The target was the core-binding domain of the tyrosine recombinase XerD from Staphylococcus aureus.

Target sequence: METIIEEYLRFIQIEKGLSSNTIGAYRRDLKKYQDYMTEHHISHIDFIDRQLIQECLGHLIDQGQSAKSIARFISTIRSFHQFAI

Starting binder sequence: NFDIVDILREFRRRFVGDPGTTRRKREALYSIMAELVADPDVSERERAAIREQMRYVEPAIAAR

Here is the predicted structure of the unmutated complex.
Amino acid sequence: METIIEEYLRFIQIEKGLSSNTIGAYRRDLKKYQDYMTEHHISHIDFIDRQLIQECLGHLIDQGQSAKSIARFISTIRSFHQFAI
Amino acid sequence: NFDIVDILREFRRRFVGDPGTTRRKREALYSIMAELVADPDVSERERAAIREQMRYVEPAIAAR
């Protein structure tokens, strides 16, 4: 999972020409995602199911993260999964 | 395949059906959906579907 995340971040930096601040935000979101999946013993993107994603989102809400932060997180993982197909 | 609409629809269903869900969590879900509707990277099909789901958690319903 770590390797595919780095491939995605390199891809969006090069192909989309996004600012370093935007790339940094995506990296932080994917770090949260990776850490949550590792805690649940998921090491490969193919094993992530819909319920695990929903539990991750609930976790972020329970931590008190803002709606803007959580919406960006959702958009980031959506784009990441589209890349990884 | 992970679909943002399916994830949000199922998440909404859990909140409506869970007696332990707080007003704050329902309002958070509505706010998250509102932010996604405003996101230019979300497709028009996705945006329309999210707006439909927002009707079930509108502030007017939560405010009573």
């Amino acid at each position: 999972m770590e390797t595919i995340i780095e491939e995605y971040l390199r891809f969006i930096q090069i192909e989309k020409g996004l600012s370093s601040n935007t790339i940094g935000a995506y990296r932080r979101d994917l770090k949260k995602y990776q850490d949550y999946m590792t805690e649940h013993h998921i090491s490969h993107i193919d094993f992530i199911d819909r319920q695990l994603i929903q539990e991750c989102l609930g976790h972020l809400i329970d931590q008190g993260q803002s709606a803007k932060s959580i919406a960006r997180f959702i958009s980031t993982i959506r784009s990441f999964h589209q890349f990884a197909i | 395949n992970f679909d943002i609409v399916d994830i949000l629809r199922e998440f909404r269903r859990r909140f409506v059906g869970d007696p332990g869900t707080t007003r704050r969590k329902r309002e958070a879900l509505y706010s998250i959906m509102a932010e996604l509707v405003a996101d230019p990277d979300v497709s028009e099909r996705e945006r329309a579907a999210i707006r439909e789901q927002m009707r079930y958690v509108e502030p007017a319903i939560a405010a009573r």

All structures and binding effects described here were computed, and none was measured.

The first step made two substitutions in the binder, p.Asn1Phe and p.Phe2Asp. In its N-terminal loop, Asn1 had grazed target Ile85, while Phe2 lay against target Ile53 and His81. Predicted binding was weaker, so the starting design remained the template, the best design so far. Phe1 took over Phe2's partners and reached target Ile77 and Arg78, and Asp2 formed a salt bridge with target Arg50. However, binder Ile7 lost its packing against target Arg50 and Ile53, suggesting that moving the aromatic ring disturbed the neighboring helix.

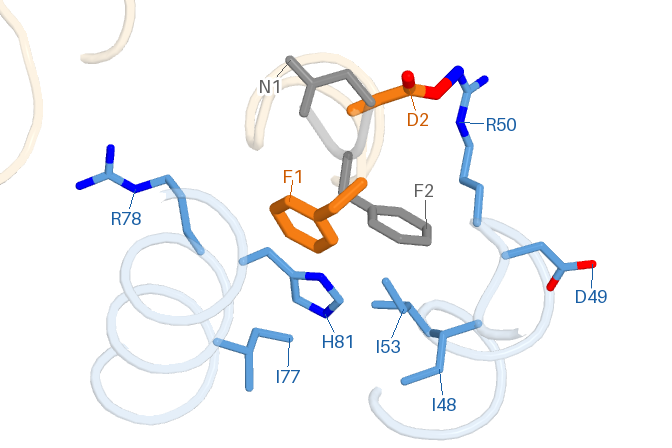
Substitutions p.Asn1Phe and p.Phe2Asp, with old side chains in gray, new ones in orange, and target residues including Arg50, Ile53 and His81 in blue. Each close-up shows one of several predicted models, with close polar atoms joined by dashes; the text counts only contacts that most of the models share.

The second step, p.Glu35Gly, removed a helix 2 side chain that had rested on target Ala67, Lys68 and Ala71. The variant scored slightly below the template and was dropped. Gly35 kept only a faint contact with target Ala71, and the lost packing or glycine's low helix propensity may have carried a small cost.

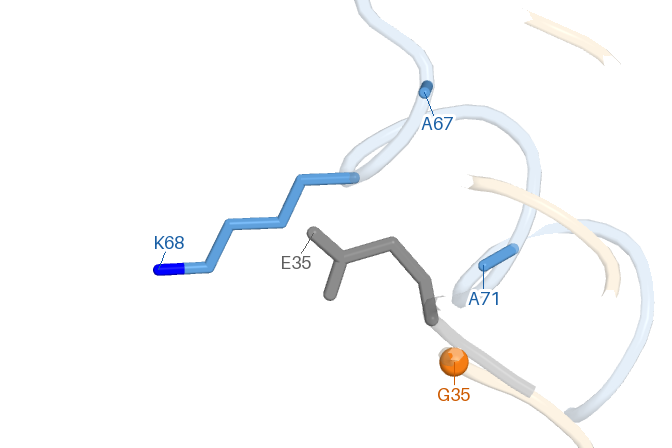
Substitution p.Glu35Gly beside target Ala67, Lys68 and Ala71.

Next, p.Ile32Val shortened a helix 2 residue that had touched target Ile61, Ala67, Ile70 and Ala71. Predicted affinity hardly changed, and the template stayed. Val32 retained target Ala67 and Ile70, so isoleucine's extra reach apparently added little.

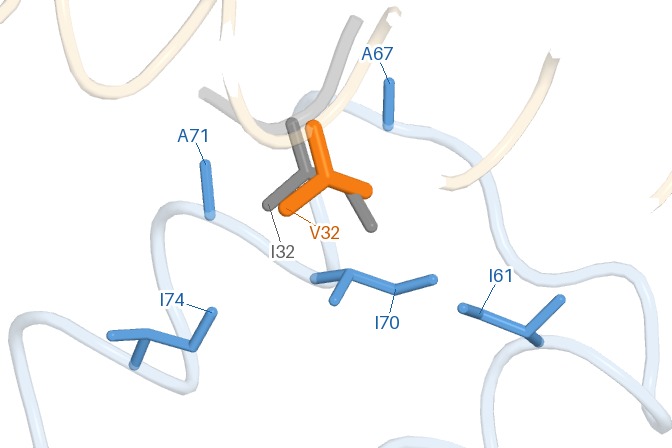
Substitution p.Ile32Val among target Ile61, Ala67, Ile70 and Ala71.

At the same position, p.Ile32Thr replaced the isoleucine on that nonpolar patch with a small polar residue. This was predicted to strengthen binding, and the variant became the template. Thr32 sat against target Ile70 and Ala71, and binder Lys25 gained contact with target Ile61. Since the similarly sized valine had brought no gain, size alone was an unlikely reason. Threonine may have let the helix settle differently, though the contacts revealed no role for its hydroxyl.

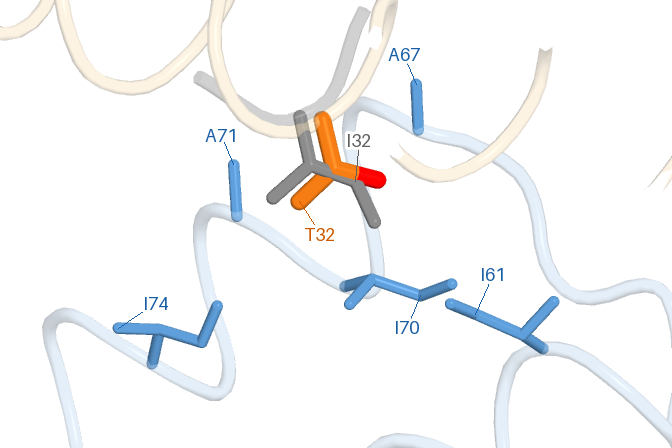
Substitution p.Ile32Thr with target Ile61, Ala67, Ile70 and Ala71.

The fifth step paired p.Glu10Asp with p.Phe11Leu in helix 1. Glu10 had only brushed target Arg50 and Gln54, whereas Phe11 covered target Gln54, Leu57, Gly58 and Ile61. Predicted affinity was higher, and both substitutions were carried forward. Asp10 formed a salt bridge with target Arg50, while Leu11 touched the ring's former partners lightly. Binder Asp6, Ile7 and Leu29 gained packing against target Arg50, Gln54 and Ile61, respectively. A better-placed charge, or less bulk letting neighbors approach, could have explained the gain, but neither substitution was tested alone.

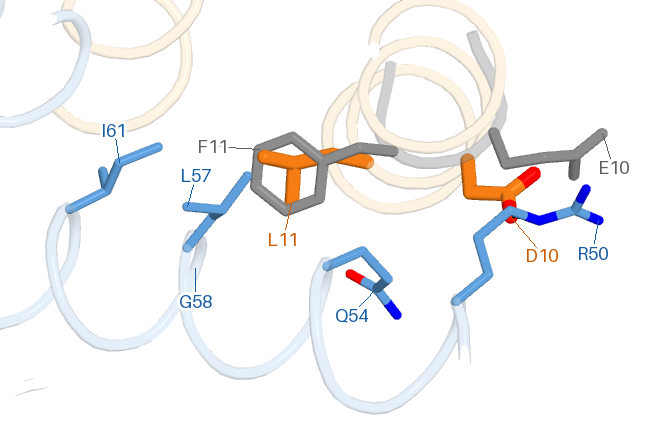
Substitutions p.Glu10Asp and p.Phe11Leu facing target Arg50, Gln54, Leu57 and Ile61.

The sixth step combined p.Arg14Ala in helix 1 with p.Arg24Glu, p.Thr32Val and p.Glu35Arg in helix 2. Arg14 had hydrogen-bonded to target Gln54, Arg24 had grazed target Ile61, and Thr32 had contacted target Ile70 and Ala71. Glu35, besides its packing, had formed a salt bridge with target Lys68. The variant scored level with the template and was not kept. Ala14 lost the hydrogen bond, Glu24 made no lasting contact, Val32 met target Ala67 and Ile70, and Arg35 preserved the packing without the bridge. Those polar links were perhaps dispensable, unless opposing effects cancelled.

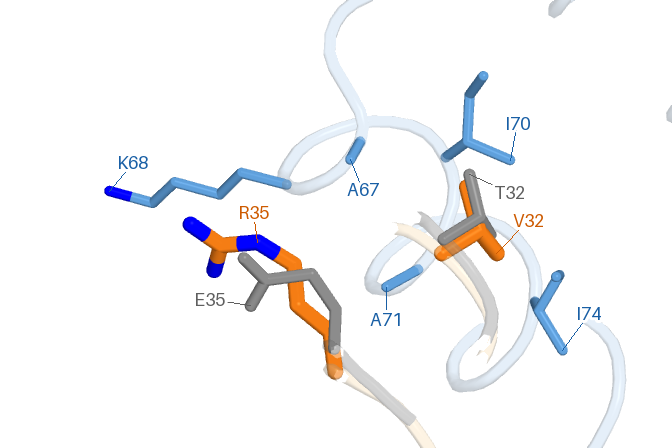
Substitutions p.Thr32Val and p.Glu35Arg near target Ala67, Lys68, Ile70 and Ala71.

Then p.Asp6Ala removed a helix 1 carboxylate that had lain against target Arg50 in a salt bridge. Predicted binding was about the same, leaving the template in place. Ala6 still touched that arginine, although binder Asp10 lost its bridge to it and binder Arg14 lost its bond to target Gln54. These interactions may have been worth little because water competes for charged groups.

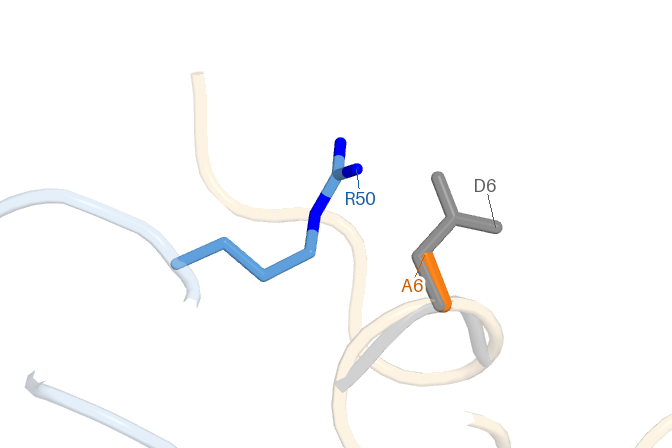
Substitution p.Asp6Ala next to target Arg50.

The eighth step joined p.Ile4Leu with p.Arg24Ala. Ile4, in helix 1, had leaned on target Ile74, and Arg24 had just reached target Ile61. Predicted affinity was similar, and neither substitution was retained. Leu4 only skimmed target Ile74 and Arg78, and Ala24 had no stable partner. New packing between binder Leu11 and target Leu57 possibly offset the looser fit.

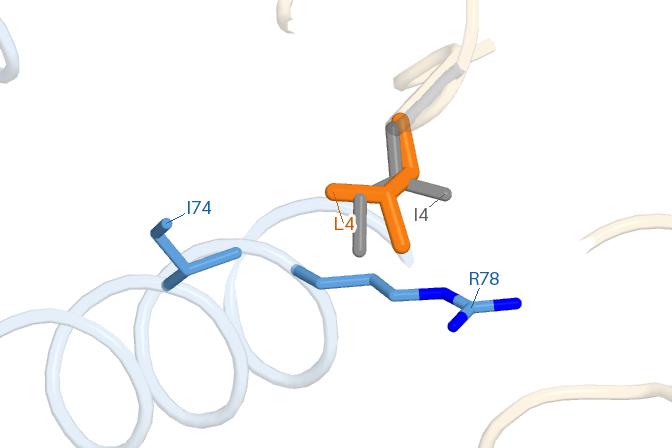
Substitution p.Ile4Leu beside target Ile74 and Arg78.

The ninth step repeated p.Ile4Leu, at the contact with target Ile74, alongside p.Ala28Val in helix 2, where alanine had lightly touched target Ile61. The pair scored on a par with the template, which stayed. Leu4 shifted onto target Arg78 and Val28 pressed against target Ile61, while binder Glu35 lost its packing with target Ala67. Contact seemed to have been redistributed with no net benefit.

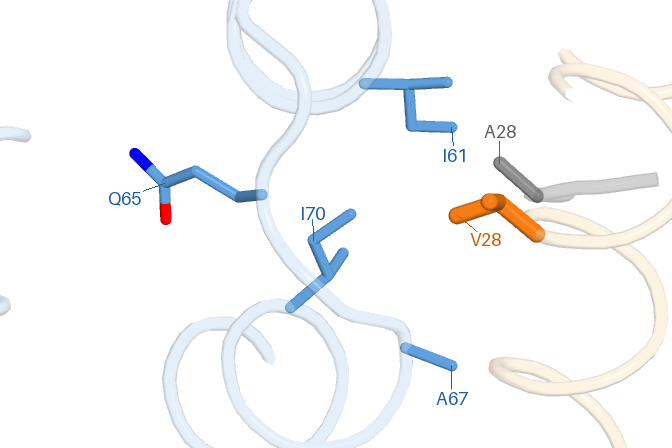
Substitution p.Ala28Val with target Ile61, Gln65, Ala67 and Ile70.

Two glycines entered helix 2 through p.Ser31Gly and p.Glu35Gly. Ser31 had brushed target Ala67, and Glu35 had spanned target Ala67, Lys68 and Ala71. Predicted binding was essentially unchanged, and the template stood. Both glycines made only marginal contact, but binder Ile4 and Leu11 gained packing against target Arg78 and Gln54, respectively. This may have masked the small cost seen with p.Glu35Gly alone.

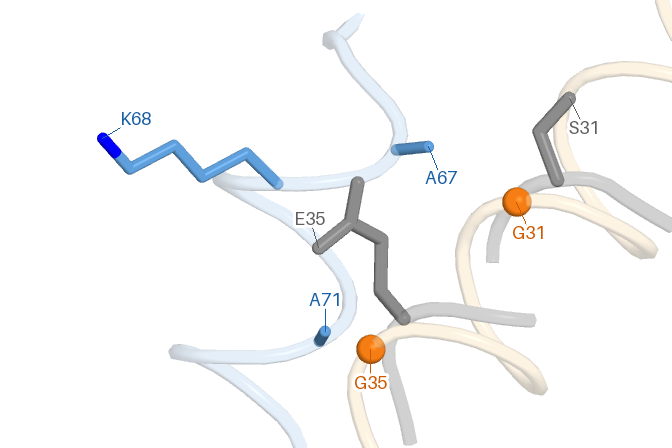
Substitutions p.Ser31Gly and p.Glu35Gly opposite target Ala67, Lys68 and Ala71.

The eleventh step brought together p.Arg14Ala, p.Thr32Ile, p.Asp39Ser and p.Gln53Glu. Arg14 and the loop residue Asp39 had hydrogen-bonded to target Gln54 and Ser75, respectively. Thr32 had touched target Ile70 and Ala71, while binder Gln53, in helix 3, had no regular target partner. Predicted affinity stayed close to the template's, and the set was discarded. Both hydrogen bonds disappeared, and Ile32 regained target Ile61 as binder Lys25 lost it. Closer packing by binder Ile4 and Leu11 may have compensated for giving up threonine.

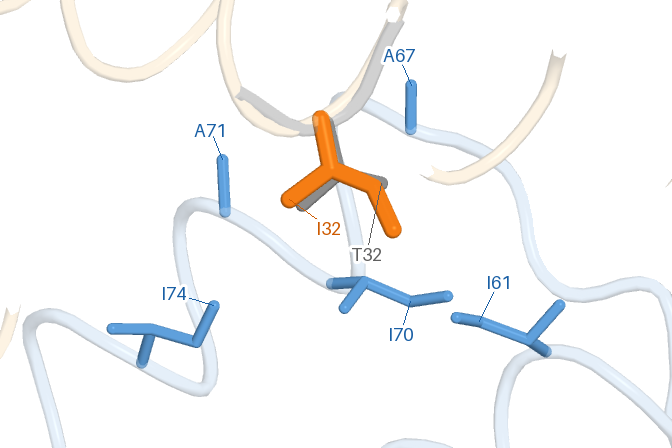
Substitution p.Thr32Ile among target Ile61, Ala67, Ile70 and Ala71.

The twelfth step comprised p.Arg14Ala, p.Phe15Met, p.Arg24Pro and p.Glu58Ala. Arg14 had bonded to target Gln54, and Phe15, in helix 1, had rested on target Ile61, which Arg24 grazed. The binder's loop residue Glu58 had made no persistent contact. The variant scored about the same as the template and did not replace it. Ala14 lost the hydrogen bond, and neither Pro24 nor Ala58 engaged the target steadily. Met15 kept the contact with target Ile61, suggesting that a flexible nonpolar chain could stand in for the ring.

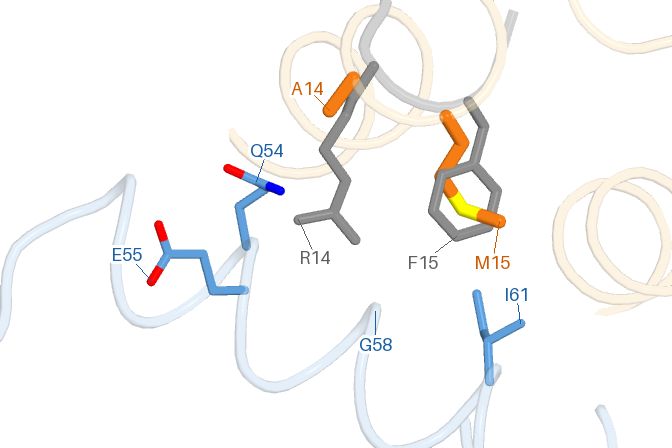
Substitutions p.Arg14Ala and p.Phe15Met near target Gln54, Glu55, Gly58 and Ile61.

Next came p.Ile7Ser, p.Arg14His, p.Ala28Val and p.Asp39Ser. Ile7, in helix 1, had nestled against target Arg50, Ile53 and Gln54. Arg14 and Asp39 had bonded to target Gln54 and Ser75, and Ala28 had skimmed target Ile61. Predicted binding showed no clear change, so the template was kept. Ser7 and His14 made only glancing contacts, and Ser39 made no steady one. Val28 settled on target Ile61, and binder Asn1, Phe2 and Ile4 gained packing, which perhaps balanced the losses.

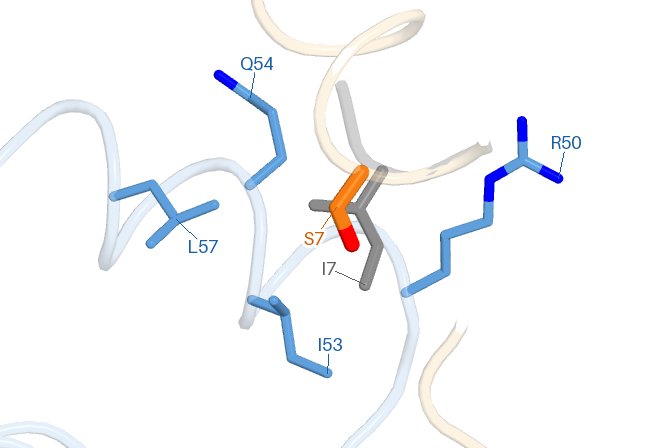
Substitution p.Ile7Ser facing target Arg50, Ile53, Gln54 and Leu57.

The fourteenth step combined p.Asp6Gly, p.Phe15Met, p.Ala28Val and p.Glu35Ala. Asp6 and Glu35 had formed salt bridges with target Arg50 and Lys68, respectively, while Phe15 had touched target Ile61 firmly and Ala28 faintly. Predicted binding was slightly stronger, and the variant became the template. Gly6 and Ala35 kept little contact, Met15 held target Ile61, and Val28 reached both target Ile61 and Ala67. Binder Asp3 picked up a bridge to target Arg50, though binder Arg9 brought a like charge near it, and binder Leu11 closed onto target Leu57. Fuller nonpolar packing may have helped, but no single substitution could be credited.

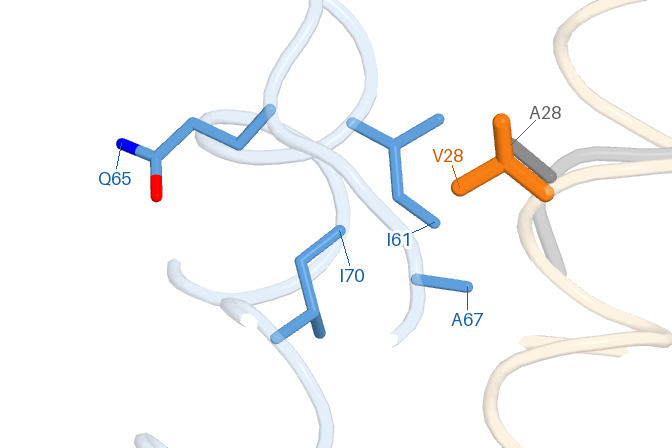
Substitution p.Ala28Val beside target Ile61, Gln65, Ala67 and Ile70.

This variant was the best overall, with predicted binding far stronger than that of the start and a confidently modelled interface. It carried p.Asp6Gly, p.Glu10Asp, p.Phe11Leu, p.Phe15Met, p.Ala28Val, p.Ile32Thr and p.Glu35Ala.

Final binder sequence: NFDIVGILRDLRRRMVGDPGTTRRKREVLYSTMAALVADPDVSERERAAIREQMRYVEPAIAAR

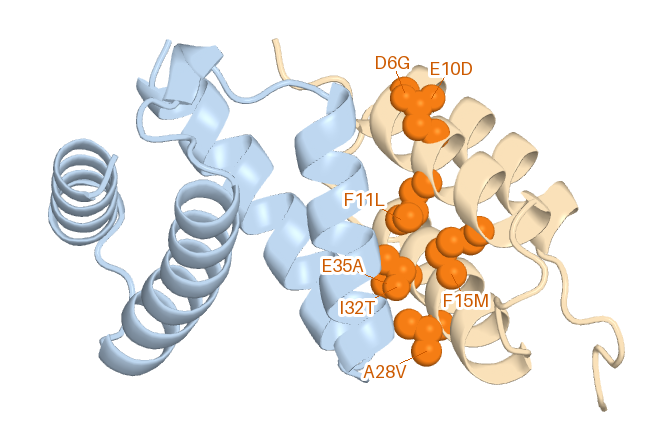
The final complex, with the target in pale blue, the binder in pale orange and side chains that differ from the start as orange spheres.

Overall, the predictions favored moderately sized side chains over the target's nonpolar surface at Leu57, Ile61, Ala67, Ile70, Ala71 and Ile74. The binder covered it with hydrophobic Ile4, Leu11, Met15, Val28, Leu29 and Leu36, together with the small Thr32, the only gain traced to a single substitution. Its aromatic Phe2 and aliphatic Ile7 covered target Ile53.

Around this core, the favored design matched charges, with binder Asp3 and Asp10 at target Arg50, binder Lys25 at target Asp62, and binder Glu46 at target Arg78. Polar contacts from binder positions 6, 14, 35 and 39 appeared replaceable, although mostly in combined changes. The predictions argued against moving the binder's ring from position 2 to position 1 with aspartate in its place and, mildly, against glycine at position 35 as a lone change.